# Side-chain requirements of a minibinder against Sciscionella dihydrofolate reductase

Dihydrofolate reductase is the enzyme that reduces dihydrofolate to tetrahydrofolate. The site examined on the Sciscionella protein was formed by helical segments and their neighbouring loops, and the starting binder was a helical protein of 67 residues.

Target sequence: MTEIGLVAAVAENGVLGDRGGMPWKLPGDLARFKRFTLGHPIIMGRRTFESIGRPLPGRRNLVLSMGSGDPRVEWFSSLDQAVAAAGPGRAFVIGGATVYRAALPFADLVHLTRVHASPEGDTVWEPDLSAFTLAESTRYTEDEIPCTVELYRR

Starting binder: MTREEAIKEMQERAPGMFNSPIFPNPEEVLEYFYSLSEKGLRQVLDFYFDSEEEKEEFKRLLKIAKQ

Backbone model:
């Protein structure tokens, strides 16, 4: 049984933090992201992978695309295939919006960084978390932009 | 190595660092890096790289590009 977690950052205006590597001046959130996901498979769309530009270290990188590409990562044509390949334990969906939307109905947890800003962006995601319980909420002010990290479980 | 060559090398090692709509040109990306605390820089480099050798080389390239 694969436990599926979503890990995302969203701004107050709903803009999804998927800018391909260079973060919104949130080095602390990058550190928390790594700590939370390290050692577990990470599942992402092709656009997200290309935006990061390289495999993220210490984790199996499972990328969704109808084709394949970079031989350093594993390629799958569907979310179901990637989840099956991830195997038992916890796997994390790390973006983008299409993959988050597809995975949310099956997610066991959502790690959501709420970025207290309203930047310009082309992708918006406002998840319906009504079926989840907010288990943890922590505000961080260590970066230039304050954020609140929320952990939802069901 | 020239400043331009250092920027190109950094892009090749971690292209996502330079492909951000928040930072429309390499100069703004560099200013972001130069504004980071030592801790902040470590956190960004740890996101992309595992080895200390890679992180130190990237820091060296940043120093070259500052000129």
């Amino acid at each position: 049984m694969t436990e599926i977690g979503l890990v995302a950052a969203v701004a107050e205006n709903g803009v999804l933090g998927d800018r391909g590597g260079m973060p919104w001046k949130l080095p602390g959130d990058l550190a928390r992201f790594k700590r939370f996901t390290l050692g577990h498979p990470i599942i992402m769309g092709r656009r997200t992978f290309e935006s990061i530009g390289r495999p993220l270290p210490g984790r199996r990188n499972l990328v969704l695309s109808m084709g394949s590409g970079d031989p350093r990562v594993e390629w799958f044509s569907s979310l179901d295939q990637a989840v099956a390949a991830a195997g038992p334990g916890r796997a994390f969906v790390i973006g983008g919006a299409t993959v988050y939307r597809a995975a949310l109905p099956f997610a066991d947890l959502v790690h959501l960084t709420r970025v207290h800003a309203s930047p310009e962006g082309d992708t918006v995601w406002e998840p319906d978390l009504s079926a989840f319980t907010l288990a943890e909420s922590t505000r961080y002010t260590e970066d230039e932009i304050p954020c609140t990290v929320e952990l939802y479980r069901r | 190595m020239t400043r331009e060559e250092a920027i190109k090398e950094m892009q090749e090692r971690a292209p996502g660092m330079f492909n951000s709509p928040i930072f429309p040109n390499p100069e703004e990306v560099l200013e972001y890096f130069y504004s980071l605390s030592e801790k902040g820089l470590r956190q960004v480099l740890d996101f992309y790289f595992d080895s200390e050798e890679e992180k130190e080389e990237f820091k060296r390239l940043l120093k070259i590009a500052k000129q």

Every structure described here, and every gain, loss or lack of change, was computed rather than measured. Each design was made from, and compared with, the best one so far, termed the incumbent. Replacements always refer to the binder.

## The binder's loops and third helix

The first design was Gly16Ala/Tyr48Lys/Asp50Glu/Glu54Arg. Gly16 had shared a backbone hydrogen bond with target Ile52, Asp50 had rested on target Pro57, and Tyr48 and Glu54 had both engaged target Arg54. The combination was predicted to be highly detrimental to binding relative to the incumbent. No reliable pose emerged. Placing new positive charges near an arginine was a plausible cause, although no replacement was isolated.

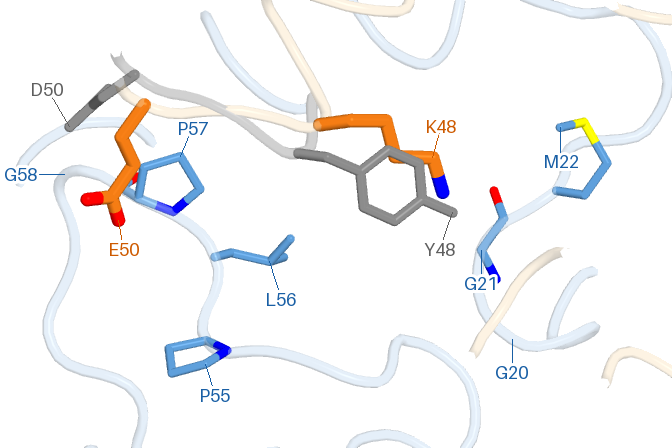
Tyr48Lys/Asp50Glu, superimposed on the earlier pose near target Pro55, Leu56 and Pro57, with old side chains gray, new ones orange and target residues blue. Only one of the repeated predictions is pictured each time, with dashes for its possible hydrogen bonds; the text follows the consensus of the predictions, so the two can differ.

Gly40Trp/Glu54Asp altered a glycine that grazed target Pro27 and the glutamate that formed a salt bridge with target Arg54. The variant was classed as strongly affinity-lowering in the prediction. Trp40 lay against target Pro27, Gly28 and Glu142, but binder Lys39 lost its salt bridge to Glu142 and binder Gln43 left Pro27. Asp54 held no steady contact. The indole may have crowded its neighbours, and aspartate may have been too short.

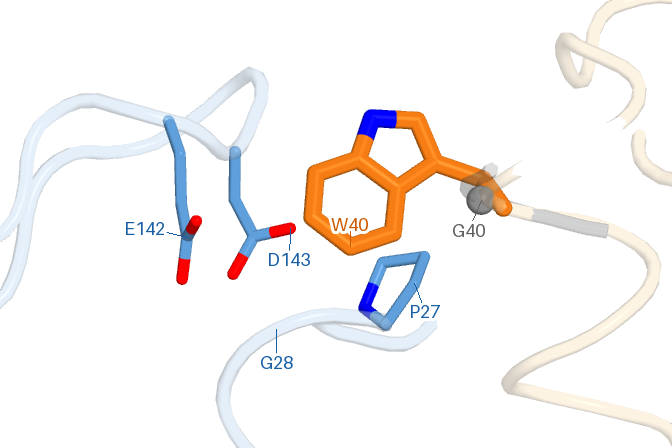
Gly40Trp with target Pro27, Gly28 and Glu142.

In Arg13Lys/Tyr32Leu/Phe49Met/Asp50Asn, the original residues had respectively bonded through the backbone to target Arg54, covered target Met22 and Lys25, leaned on Arg54 and touched Pro57. In the model, the set seemed to hurt binding. Lys13 and Asn50 kept the old contacts, whereas Leu32 disengaged and Met49 only brushed the target. The loss of broad aromatic surfaces was a possible explanation.

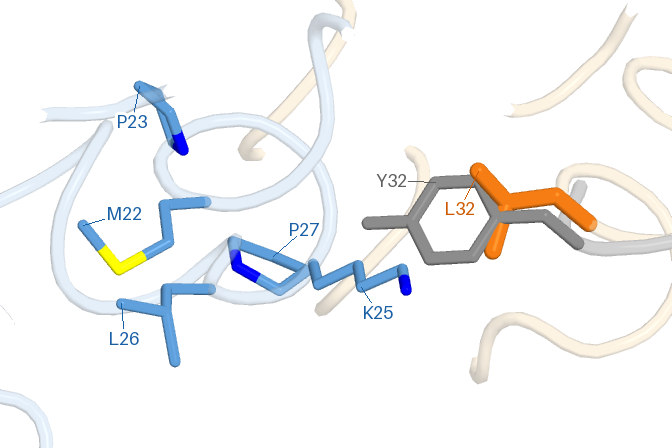
Tyr32Leu with target Met22 and Lys25.

## The fourth helix and the patch around target Pro27

Phe58Tyr added a hydroxyl to a fourth-helix residue with no stable target contact. It was predicted to benefit binding and became the incumbent. Tyr58 also stayed clear of the target, but binder Asn19 gained a hydrogen bond to the backbone of target Ser51, and binder Ser20 both touched target Gly21 and bonded to its backbone. The effect was presumably indirect, by a route the contacts did not reveal.

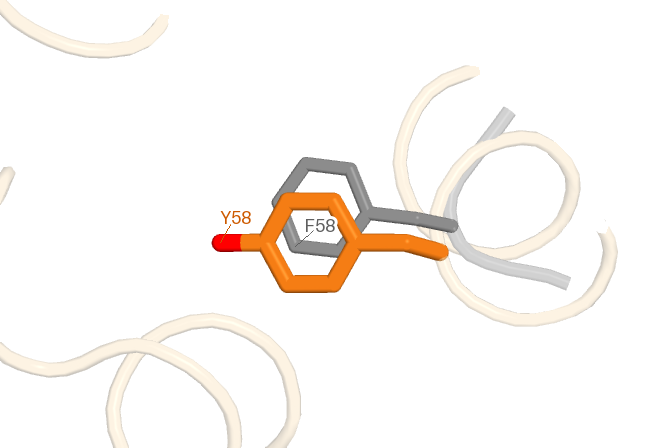
Phe58Tyr, with no target residue close enough to be drawn.

Glu56Gln removed a charge from another fourth-helix position away from the target. The computation classed it as affinity-preserving, and the incumbent stood. Gln56 made no contact, and the bond from binder Ser20 to target Gly21 disappeared at no evident cost.

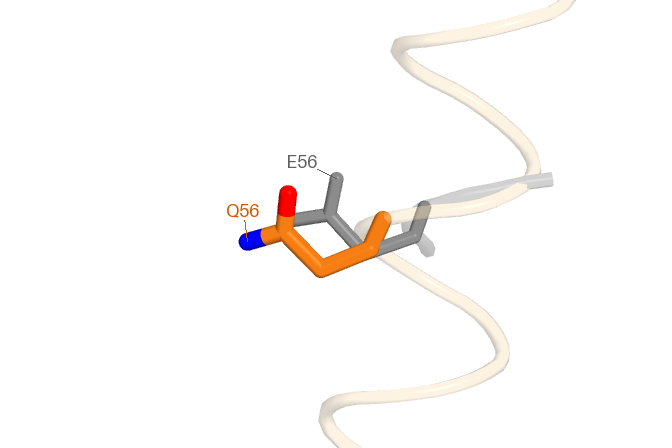
Glu56Gln, with no target residue within drawing range.

Gly40Ser/Gln43Arg changed the third helix, where Gly40 had skimmed target Pro27 and Gln43 had lain on Pro27 and Ala31. The pair seemed to help modelled binding and was carried forward. Ser40 settled on Pro27, while Arg43 kept the glutamine's contacts, reached target Gly28 and formed a salt bridge with target Glu142. Elsewhere, binder Phe23 gained contact with target Met22, while binder Ser20 and Phe47 ceased to pack on target Gly21 and Arg19, respectively. Modest added bulk, the new charge pairing or both could have been responsible.

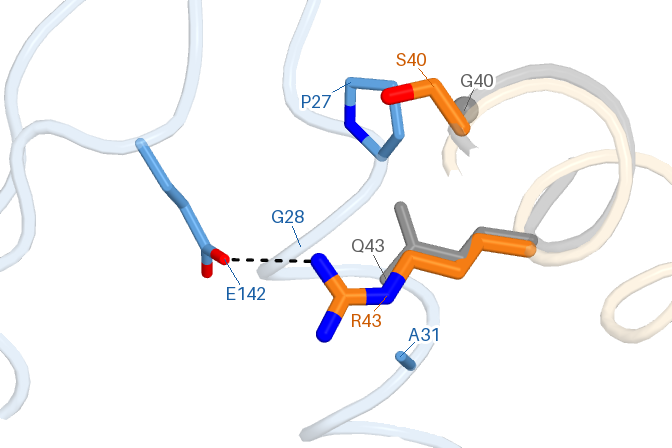
Gly40Ser/Gln43Arg with target Pro27, Gly28, Ala31 and Glu142.

Ile22Leu/Asp50Glu made conservative exchanges at loop residues, the first lying on target Met22, Pro23 and Trp24 and the second on target Pro57. The design was expected to be neutral for binding and was not adopted. Leu22 retained Pro23 and Trp24, and Glu50 retained Pro57, suggesting that preserving hydrophobicity and charge, respectively, was sufficient.

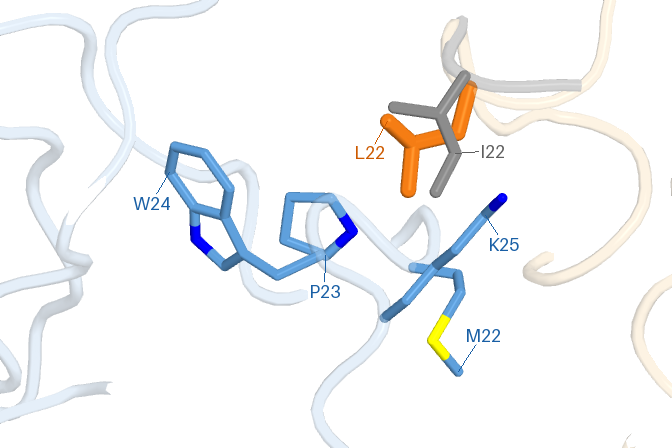
Ile22Leu with target Met22, Pro23 and Trp24.

Lys63Glu reversed a charge late in the fourth helix, where the lysine had no lasting target contact. It was computed to preserve affinity, leaving the incumbent in place. Glu63 likewise touched nothing on the target, which probably explained the tolerance.

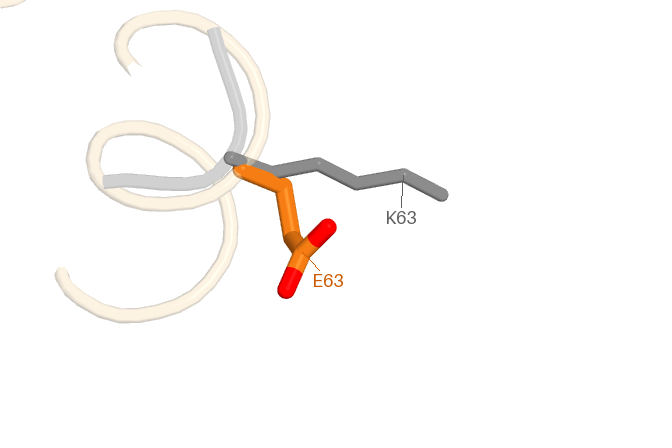
Lys63Glu, with no target residue near enough to appear.

## The loop after the first helix and the hydrophobic contacts

Ile22Trp/Phe23Ile/Asp50Asn/Glu54Gln replaced Ile22 and Phe23, which together covered the target from Met22 to Lys25, and the acids facing target Pro57 and Arg54. The set seemed to hurt predicted binding severely. The complex could not be modelled with confidence, so reshaped loop packing and lost charge could not be separated as causes.

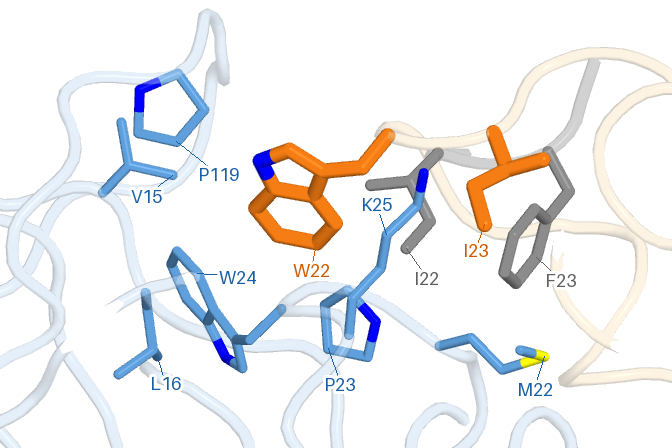
Ile22Trp/Phe23Ile with target Met22, Pro23, Trp24 and Lys25.

Gly16Ile/Met17Lys/Tyr32Glu/Val44Thr involved the backbone partner of target Ile52 and residues that had packed, in order, on target Met22, on Lys25, and on Met22 and Pro27. It was predicted to be very detrimental relative to the incumbent. No dependable pose was obtained. A branched side chain may have obstructed the close backbone approach at position 16, while the other replacements made packing surfaces more polar.

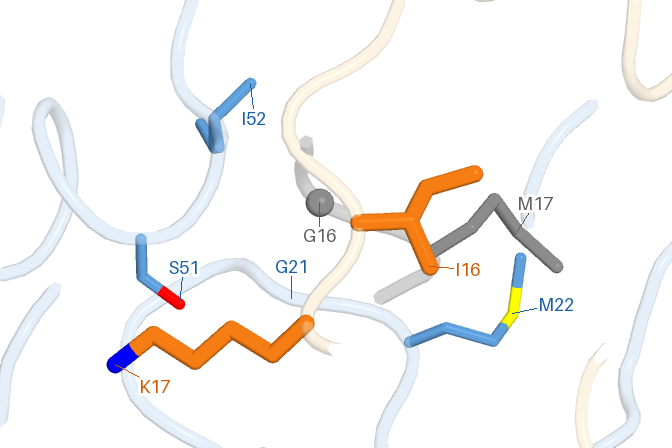
Gly16Ile/Met17Lys, superimposed on the earlier pose near target Met22, Ser51 and Ile52.

In Pro15Tyr/Gly16Phe/Phe23Val/Arg43Phe, Pro15 and Gly16 had met target Gly53 and Ile52, Phe23 had covered target Met22 and Lys25, and Arg43 had spanned the Pro27 patch to Glu142. The prediction marked the variant as sharply affinity-lowering. Its placement on the target was uncertain. Aromatic rings in place of proline and glycine might have distorted the loop, but the other replacements could also have contributed.

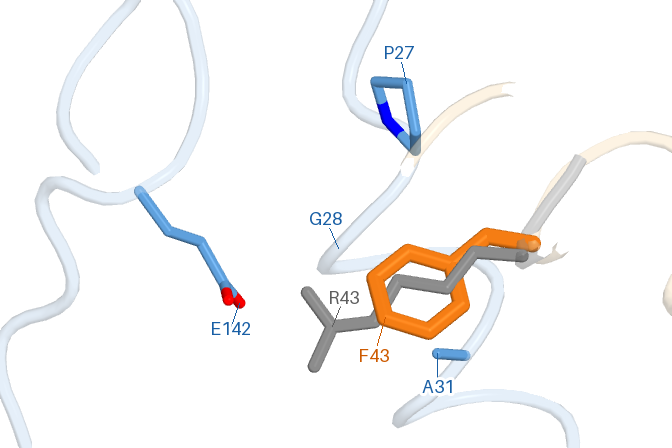
Arg43Phe with target Pro27, Gly28, Ala31 and Glu142.

Arg13Gln/Gly16Ala changed residues that had bonded through their backbones, to target Arg54 and Ile52 respectively. In the model, it seemed to hurt binding. Gln13 kept its bond, but Ala16 bonded instead to the backbone of target Ser51 and packed on Ile52, while binder Phe23 left target Met22. Even a methyl group may have shifted the loop, although an effect of Gln13 was not excluded.

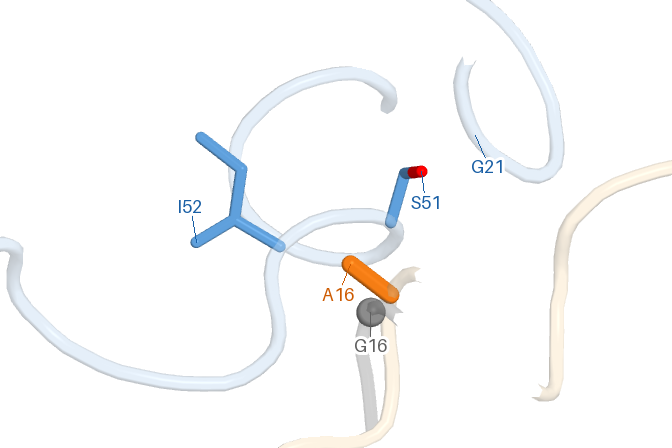
Gly16Ala with target Ser51 and Ile52.

Phe47Leu reduced the third-helix side chain that sat against target Leu30, Phe33 and Leu56. It was expected to be detrimental to binding. Leu47 reached the same residues, but binder Phe23 lost target Met22 and binder Glu54 lost its salt bridge. Leucine probably filled this hydrophobic pocket less completely, letting the binder sit differently.

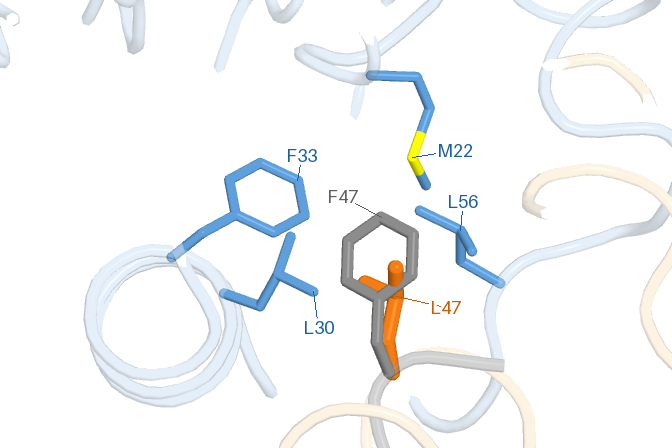
Phe47Leu with target Leu30, Phe33 and Leu56.

Asn19Asp exchanged the loop amide that had bonded to the backbone of target Ser51 for a carboxylate. The variant was computed to lower affinity. Asp19 made no persistent contact, consistent with asparagine having donated a hydrogen bond to a carbonyl, which charged aspartate cannot do.

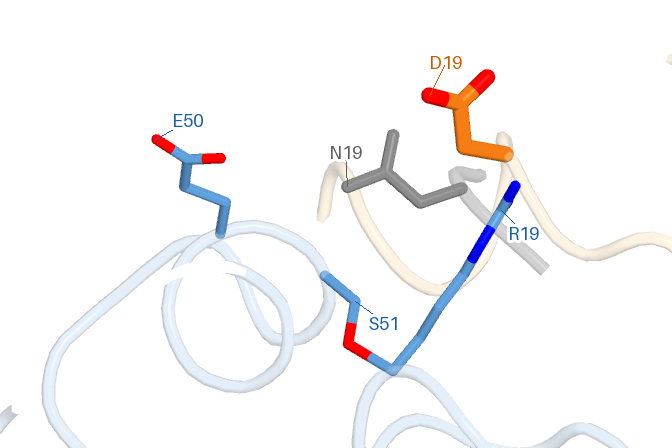
Asn19Asp with target Glu50 and Ser51.

Ile22Asp put a charge where isoleucine had lain on target Met22, Pro23 and Trp24. It seemed to hurt binding in the prediction. Asp22 disengaged, and binder Ser20 and Phe23 both lost their contacts with target Met22. Given the earlier tolerance of leucine, this surface appeared to need an aliphatic partner.

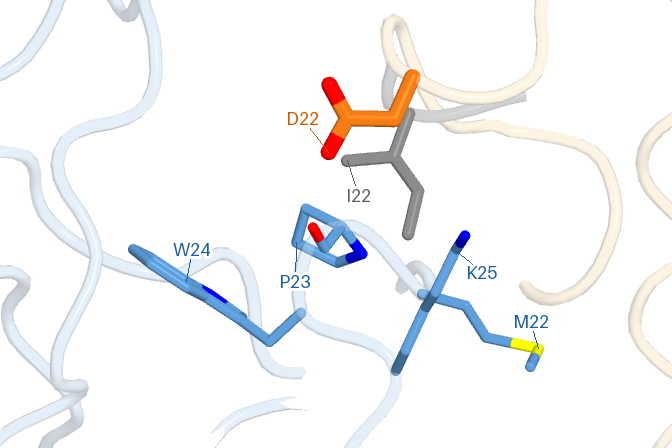
Ile22Asp with target Met22, Pro23 and Trp24.

## The flanks of the site

Glu54Arg, now made alone, reversed the charge of the binder residue paired with target Arg54. It was predicted to be highly detrimental relative to the incumbent. No credible pose was found, plausibly because attraction had been turned into repulsion.

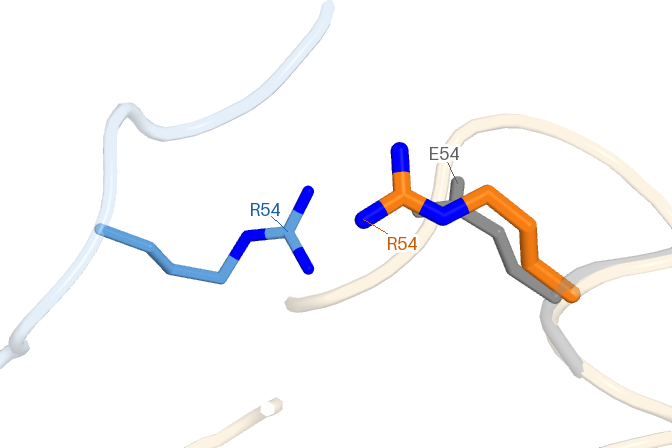
Glu54Arg, superimposed on the earlier pose beside target Arg54.

Glu54Gln replaced the same salt-bridging residue with a neutral one of similar size. This variant was classed as strongly affinity-lowering by the computation. Gln54 made only glancing contact with target Arg54, and binder Phe23 left target Met22. Together with the aspartate and arginine designs, this suggested a need for both negative charge and reach.

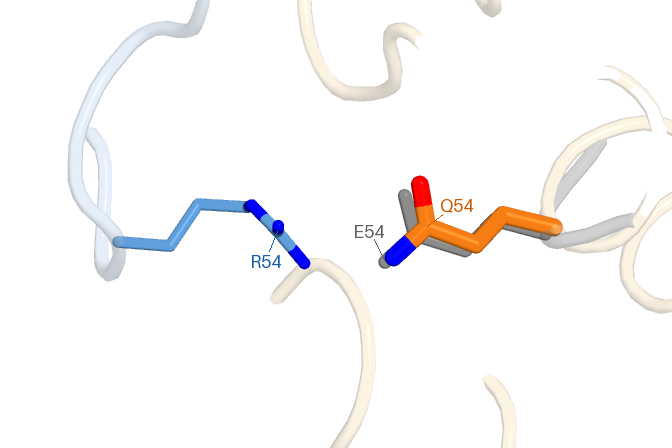
Glu54Gln with target Arg54.

Met17Leu/Asp50Val altered loop residues that had rested on target Met22 and Pro57, respectively. The pair seemed to hurt modelled binding greatly. Leu17 had no steady partner, whereas Val50 still touched Pro57. Leucine may have given up a contact without supplying another, or valine may have suited its loop poorly; the contacts did not account for the size of the loss.

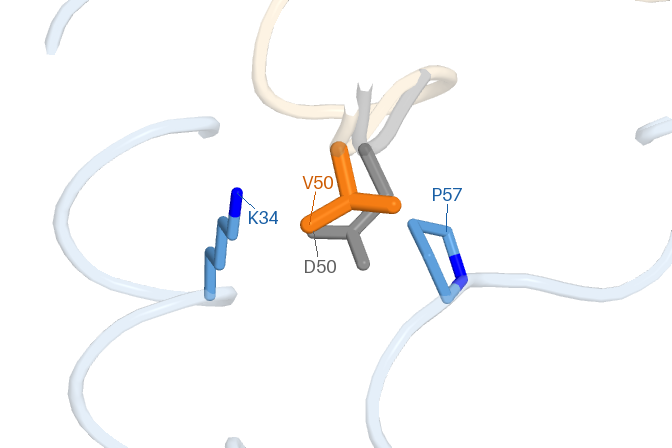
Asp50Val with target Lys34 and Pro57.

Met17Glu/Arg43Gln/Val44Ile/Glu56Gln changed Met17, on target Met22; Arg43, on the Pro27 patch and Glu142; Val44, on Met22 and Pro27; and the non-contacting Glu56. The combination was predicted to benefit binding and became the incumbent. Glu17 formed a salt bridge and a backbone hydrogen bond with target Lys25. Gln43 gave up Glu142 but kept Pro27 and Ala31 and bonded to the backbone of Gly28, while Ile44 packed on Pro27 and Gln56 remained free. Binder Pro21 gained contact with target Gly21, Met22 and Pro23 as binder Ser20 and Phe23 left Met22. The new charge pair was a plausible contributor, although its share was not isolated.

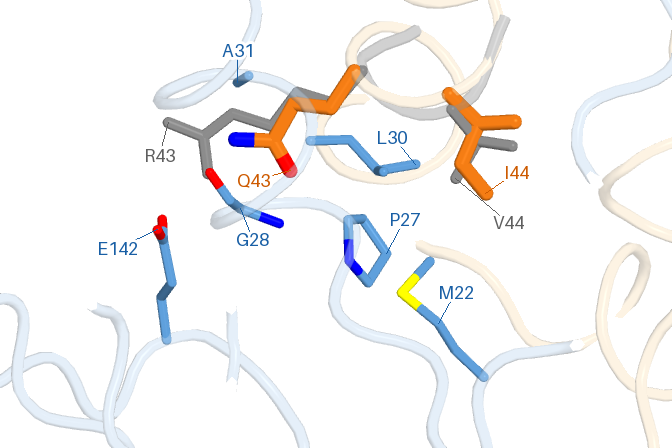
Arg43Gln/Val44Ile with target Pro27, Gly28, Ala31 and Glu142.

## What the target wants from a binder

That design was the best overall, with a confidently modelled interface and predicted binding far better than that of the starting sequence. It carried Met17Glu/Gly40Ser/Val44Ile/Glu56Gln/Phe58Tyr, position 43 having returned to glutamine.

Best design: MTREEAIKEMQERAPGEFNSPIFPNPEEVLEYFYSLSEKSLRQILDFYFDSEEEKQEYKRLLKIAKQ

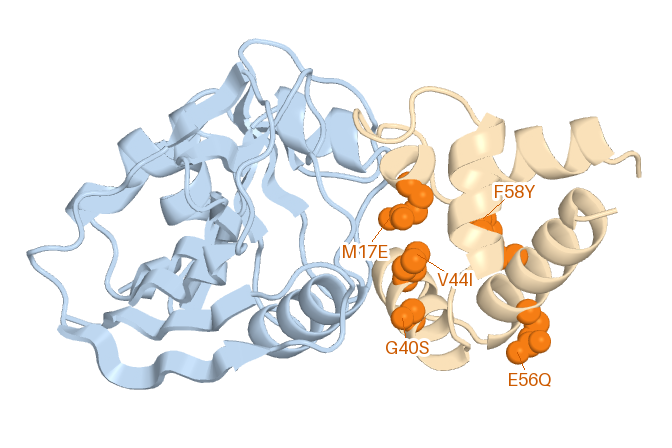
The whole complex, with the target pale blue, the binder pale orange and side chains differing from the start shown as orange spheres.

The predictions favored phenylalanine at binder position 47 against target Leu30, Phe33 and Leu56, isoleucine or leucine at 22 against target Pro23 and Trp24, and asparagine at 19 for the backbone of target Ser51. Glutamate was strongly preferred at binder position 54, beside target Arg54, although that salt bridge was not among the contacts of the best design. Tyrosine at 58 was favored without touching the target, and positions 56 and 63 tolerated changes of charge.

Less certainly, since they were changed only in combination, the predictions favored glycine at binder position 16, glutamate at 17 near target Lys25, an acid at 50, and aromatic residues at 23, 32, 48 and 49. Around target Pro27, they favored serine at 40, glutamine or arginine at 43 and a branched aliphatic residue at 44. They argued against removing or reversing the charge at 54, placing aspartate at 19 or 22, and shrinking Phe47 to leucine, and more tentatively against any side chain at 16 or a bulky one at 40.